Editing a nanobody against the ribonuclease VapC

A phenylalanine on a surface helix stands out in this site on VapC, a ribonuclease from Alphaproteobacteria, with histidines, a serine and glutamates nearby. The binder is a 112-residue nanobody. All structures and binding outcomes here are computed, and none has been measured.

Target sequence: MYLLDTNIVSADAPAKRRVGPEAFTAWAHERSESLYLSTVTIAEIEAGIARAVRIGATTKAERLRRWLAALEHFYAERILPFGLDEARRAGAILDRARAHDPGFEDIAIAATAAVRGFTVLTANERHFAPLGVQYVNPLKQLPR

Starting nanobody: EVQLVESGGGLVQAGGSLRLSCVASGITYGLYLMAWYRQPPGNERDWVATINKRTTRYADSVKGRFTVSRDNAKNTLYLQMNSLEPEDTATYYCWDFFLDIWGQGTLVTVSS

Folding the sequences together gives this model.
Amino acid sequence: MYLLDTNIVSADAPAKRRVGPEAFTAWAHERSESLYLSTVTIAEIEAGIARAVRIGATTKAERLRRWLAALEHFYAERILPFGLDEARRAGAILDRARAHDPGFEDIAIAATAAVRGFTVLTANERHFAPLGVQYVNPLKQLPR
Amino acid sequence: EVQLVESGGGLVQAGGSLRLSCVASGITYGLYLMAWYRQPPGNERDWVATINKRTTRYADSVKGRFTVSRDNAKNTLYLQMNSLEPEDTATYYCWDFFLDIWGQGTLVTVSS
């Protein structure tokens, strides 16, 4: 079971990846019912929409809004809430990784994955390395 | 490259049925995470249905009347539309979630 970081779900893939969009798309389709999202990812997308509106990027805002609606339709019950168990785990991660000054969004995603024993899929390996959760960068190598 | 081509639109009497097709070319991984949208004349595109590997979801306005399905051997997504109403009049589009691509659309007109 995999929890997707926002940058993996986004259409804006990092440059210089070894896995092309078609290979990742094929892998994701095969595993579509094992892929999970966090409500934190929803919040990050909403923040991106709000920014796009504020700076007048109307086409980007429309694309992001449509995409967010699609996430809700495709994932439905696989959009995981940040509840009490996740909050307790996030507090522990925050203190353990305090020297690395991690963003709370990354801590919240890591906590959500840790509570359920899921692997985080992310392009930001450096952000997750100090958080003590299982993570893989599928843009470098697809998981088995 | 990947293309989506809708067909099967036309004029139909209220209460009638129509089956739309969306042929996907250049896709080798199955027609999962696909959707149907529609754009009524003078309005925005509205979500109609989504299809995942094992699950489907429908807008409330079409639930029980419309059925989405796929035939991976023909690389085709279908929308079966039954009990059509004049408010179903729209251009219908298929959409791929990961690629963020649309077909050209097919017009459905439901006369009263």

Numbering runs sequentially along each chain, without an antibody scheme. Initially, binder L33, T50, W95 and F97 surround that phenylalanine, target F74, while CDR1 meets target H29 and CDR2 reaches target E30 and E33. Each design is made from, and compared with, the best one so far, called the reference. Edited residues always belong to the binder.

1. Introduced together, M34→W and R57→Q are a large predicted setback for binding. In the reference, M34 grazes target F74, while R57 hydrogen-bonds to the backbone of target H73 and rests against A76. The variant cannot be placed reliably, so crowding by tryptophan and loss of arginine's reach are only possible explanations.

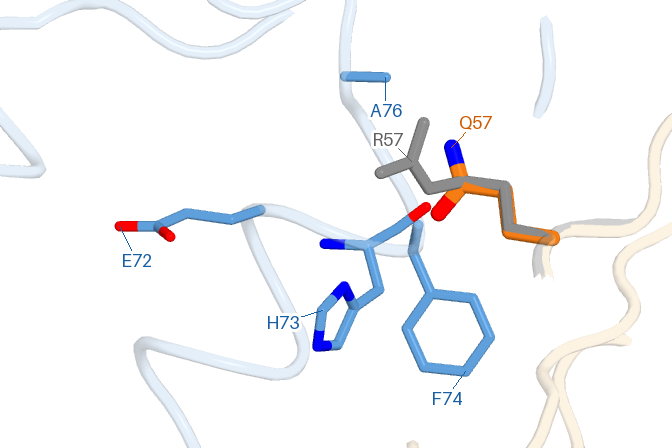
R57→Q, overlaid on the earlier pose near target H73 and A76, with the old side chain gray, the new one orange and target residues blue. These views use one predicted model apiece and draw its polar contacts as dashes; the discussion ignores those that don't recur across predictions.

2. The predicted affinity with L33→F and D96→H is essentially unaltered, so the reference stays. Phenylalanine covers target S32 and F74 as leucine does, and position 96 remains peripheral. Some neighbouring contacts shift, including a backbone hydrogen bond to target H29 that passes from binder G30 to Y29.

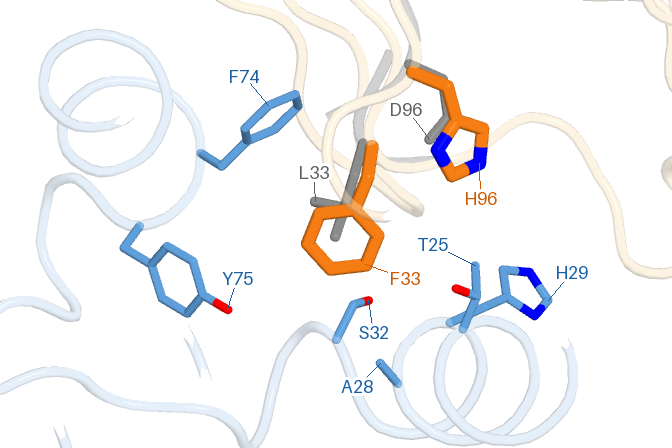
L33→F and D96→H near target T25, H29, S32 and F74.

3. The variant with Y32→G and F97→W loses affinity in the model. Y32 lies against target H29 and bonds to it through its backbone, while F97 fills a hydrophobic patch of target W67, A70, L71 and F74. No dependable pose emerges. Glycine may loosen CDR1, or tryptophan may be too large for the patch.

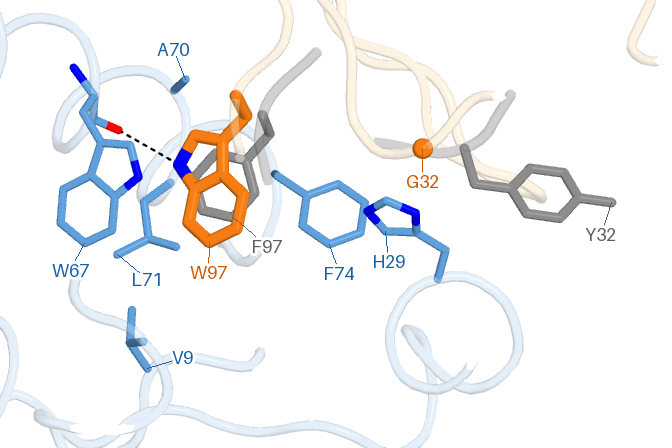
Y32→G and F97→W near target H29, W67, L71 and F74.

4. With T50→A and N52→L, computed binding is flat against the reference, and neither edit is kept. Alanine retains target F74 but loses H73. Leucine gives up asparagine's hydrogen bonds to target S32 and the F74 backbone, and leans on E33 and F74 instead, suggesting that packing can substitute for those bonds.

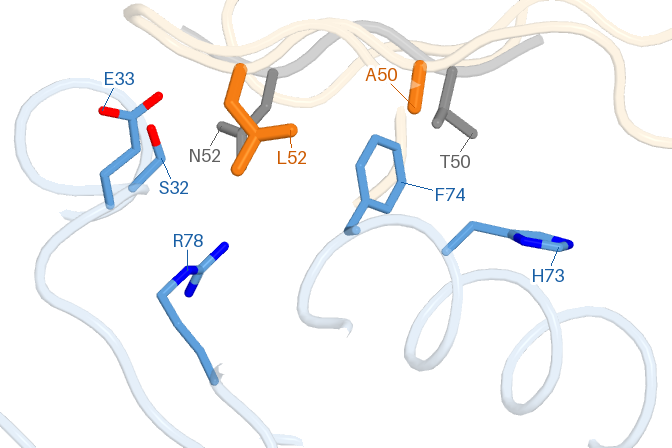
T50→A and N52→L near target S32, E33, H73 and F74.

5. F98→Y is expected to leave binding as it is, and is not carried forward. Either ring sits against target T25, A28 and H29. The extra hydroxyl seems tolerated, and a new backbone hydrogen bond to target R17 brings no evident benefit.

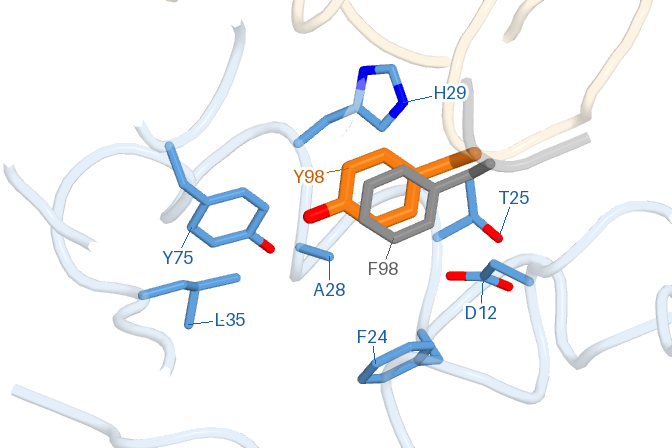
F98→Y near target T25, A28 and H29.

6. The mutant with L33→D and N52→M should bind more avidly than the reference, by prediction, and replaces it. Aspartate keeps contact with target F74 and adds hydrogen bonds to H29 and S32, which leucine's side chain cannot make. Methionine trades asparagine's hydrogen bonds for packing across target S32, E33 and F74. Both plausibly suit the polar rim around the ring, but their contributions are not separated.

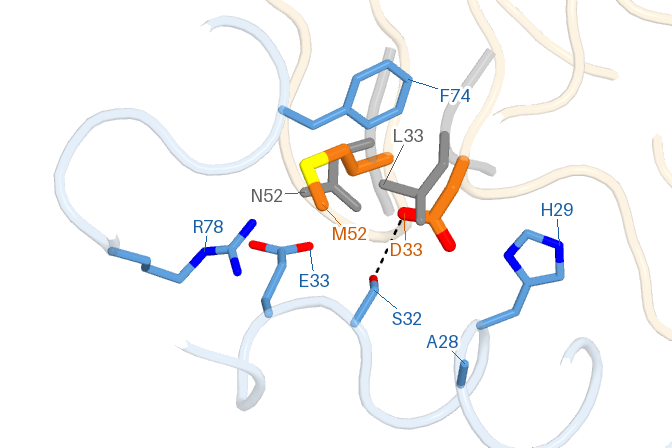
L33→D and N52→M near target H29, S32, E33 and F74.

7. Introduced into this binder, K53→Y is a severe setback for modelled binding. Lysine only skims target H29, E30, S32 and E33, whereas tyrosine settles against E30, and binder L99 loses target T25. Those contacts hardly explain the drop. Removing a positive charge beside the glutamates may be the cause.

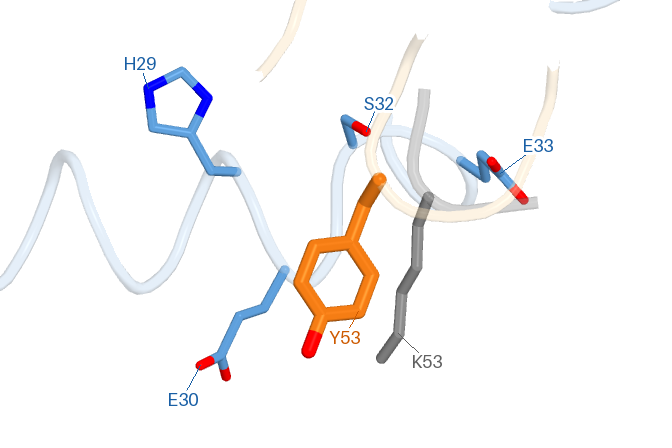
K53→Y near target E30 and E33.

8. Predicted affinity with D33→F and F98→M is badly compromised. Phenylalanine cannot reproduce aspartate's hydrogen bonds to target H29 and S32, and methionine removes the ring lying on target T25, A28 and H29. The variant has no trustworthy pose. Since F33 is tolerated in design 2, in a different background, it cannot simply be blamed.

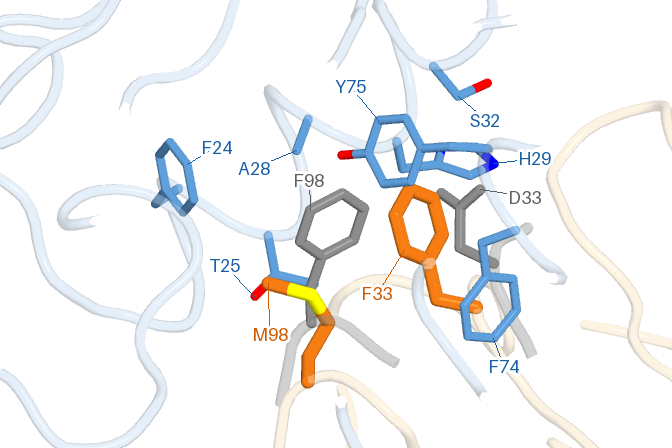
D33→F and F98→M near target T25, H29, S32 and F74.

9. The K53→R variant keeps its predicted affinity, and the reference retains lysine. Arginine rests on target E30, which lysine only brushes, and binder R54 gains a salt bridge to target E33. Set beside the tyrosine result, this suggests that charge matters more here than close packing.

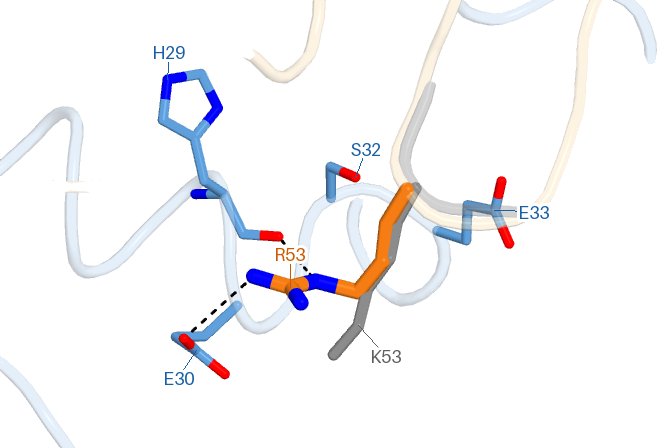
K53→R near target E30 and E33.

10. With M52→S and T55→N, computed binding is down against the reference. Serine just reaches target F74, where methionine spans S32, E33 and F74, and position 55 loses its faint contact with target E33. Binder D33 also loses its hydrogen bonds. A new salt bridge from binder D100 to target R63 apparently does not compensate.

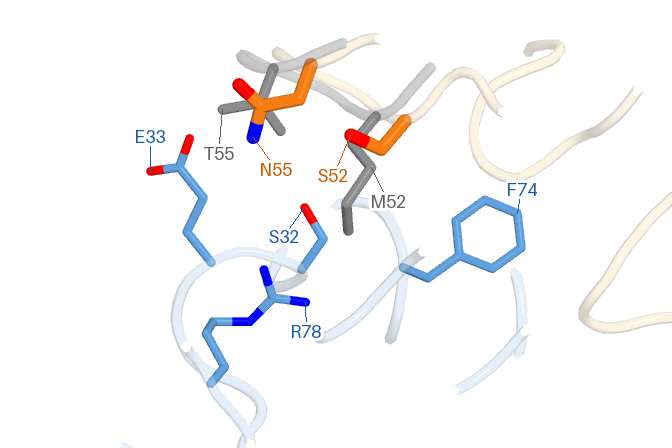
M52→S and T55→N near target S32, E33 and F74.

11. Y29→S with T55→P is expected to weaken binding. Tyrosine lies along target T25, A26 and H29, while serine keeps A26 and hydrogen-bonds to H29. Proline makes no lasting contact, and binder D33 and M52 lose their hold on target S32. Proline's restricted backbone may disturb CDR2, though this pair cannot establish that.

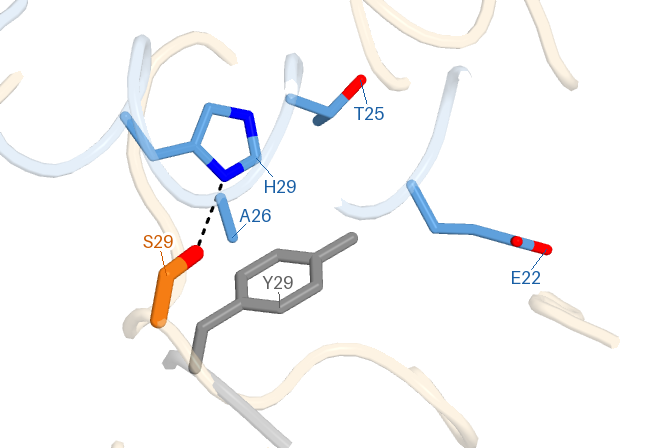
Y29→S near target T25, A26 and H29.

12. The mutant with R57→G and L99→H is predicted to bind less avidly than the reference. Glycine loses arginine's hydrogen bond to the target H73 backbone and its packing against H73 and A76. Histidine loses leucine's contact with target T25. Neither new residue engages the target steadily, so either loss could contribute.

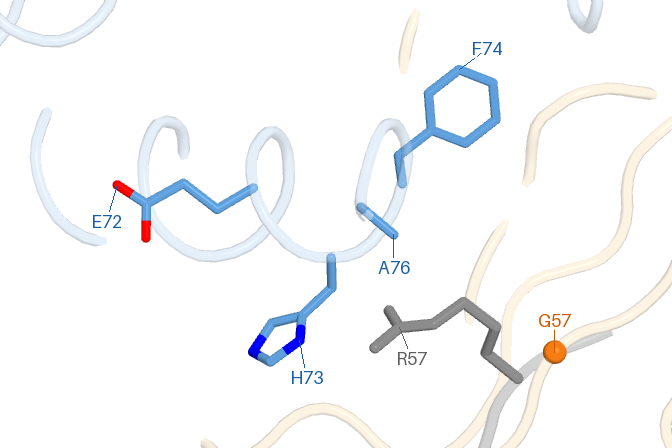
R57→G near target H73 and A76.

13. Introduced alone, L99→K is a predicted improvement for binding and gives the new reference. Leucine's packing against target T25 becomes a glancing contact with E22. Binder F98 gains target S32 and F74, while binder Y29 releases target T25 and A26. The benefit may come from this resettling, since lysine's own contact explains little.

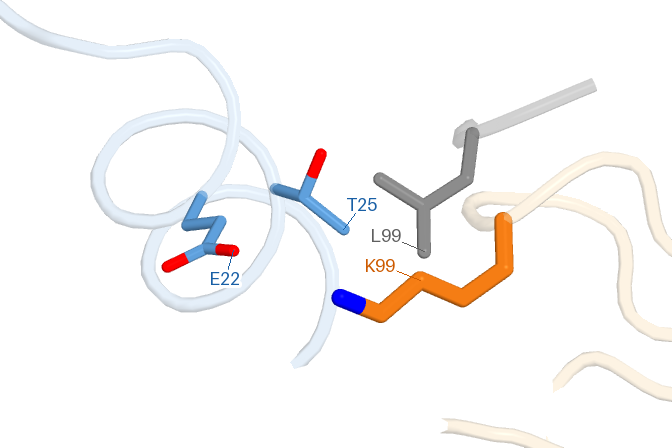
L99→K near target E22 and T25.

14. Predicted affinity with L31→I and K99→H is improved, and both edits enter the reference. Position 31 has no steady target contact before or after, and histidine drops lysine's light touch on target E22. Binder Y37 gains target A70 as binder F98 leaves target F74. The contacts do not explain the gain, but H99's presence here points suspicion at R57→G in design 12.

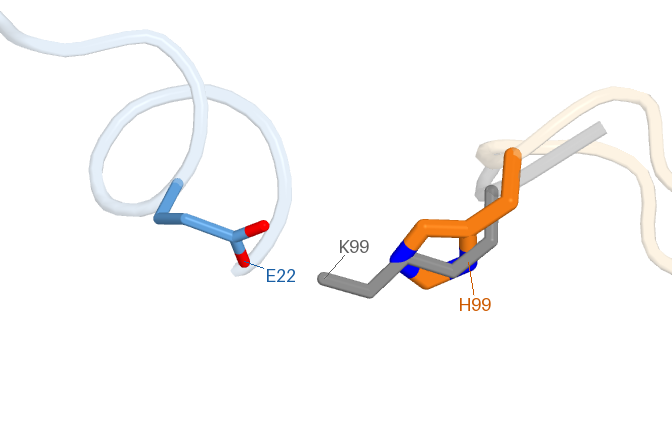
K99→H near target E22.

15. With K53→Q and R57→P, modelled binding falls far below the reference. Glutamine, like lysine, only brushes target E30 and E33, but lacks the charge. Proline loses arginine's contacts with target H73 and A76, and binder Y32 loses its hydrogen bonds to target H29. Lost charge and a distorted backbone are both plausible causes.

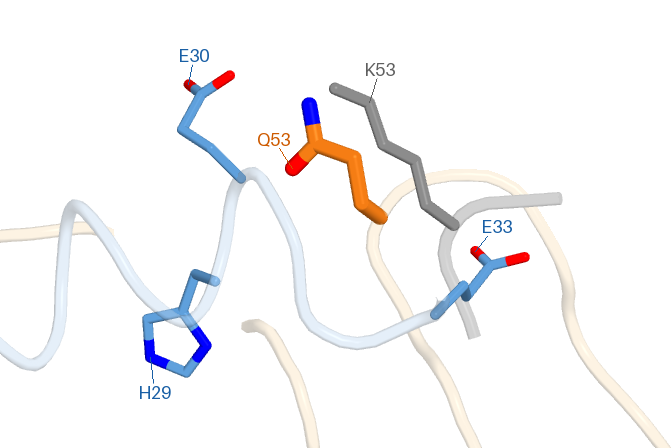
K53→Q near target H29, E30 and E33.

16. Y29→A is expected to leave binding about where it is, so the reference stands. Alanine touches target H29 as tyrosine does, suggesting that the ring is dispensable in this background.

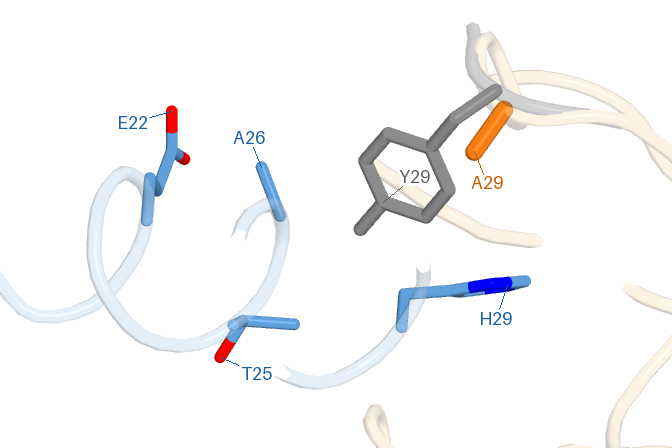
Y29→A near target T25, A26 and H29.

The best design overall is design 14, which carries L31→I, L33→D, N52→M and L99→H relative to the start. It is predicted to bind far better than the starting nanobody, with a confidently modelled interface.

Final nanobody: EVQLVESGGGLVQAGGSLRLSCVASGITYGIYDMAWYRQPPGNERDWVATIMKRTTRYADSVKGRFTVSRDNAKNTLYLQMNSLEPEDTATYYCWDFFHDIWGQGTLVTVSS

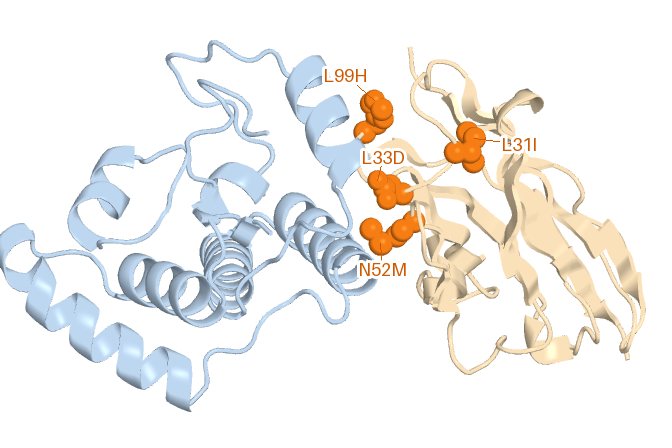
The final complex, with the target pale blue, the binder pale orange and side chains that differ from the start as orange spheres.

The predictions favor a binder that surrounds target F74 with hydrophobic side chains and meets the neighbouring rim with polar ones. In CDR3, aromatic F97 covers target L71, F74 and Y75, while F98 lies along the helix bearing target H29, where tyrosine also serves. Binder Y32 hydrogen-bonds to that histidine, and binder Y37, W47 and W95 add aromatic packing around target A70 and H73.

At the rim, the favored pairing is a short hydrogen-bond acceptor, aspartate, at binder position 33 with a long, flexible methionine at 52. The models also favor lysine or arginine at 53, near the target glutamates, and appear to favor arginine at 57, reaching the target H73 backbone. Binder position 29 can be small, and 99 does not need to be hydrophobic.

The clearest edit to avoid is K53→Y. Replacing R57, shrinking M52, putting proline in CDR2, glycine at 32 or methionine at 98, and enlarging 34 or 97 to tryptophan all accompany weaker predicted binding, although each is seen only alongside another edit.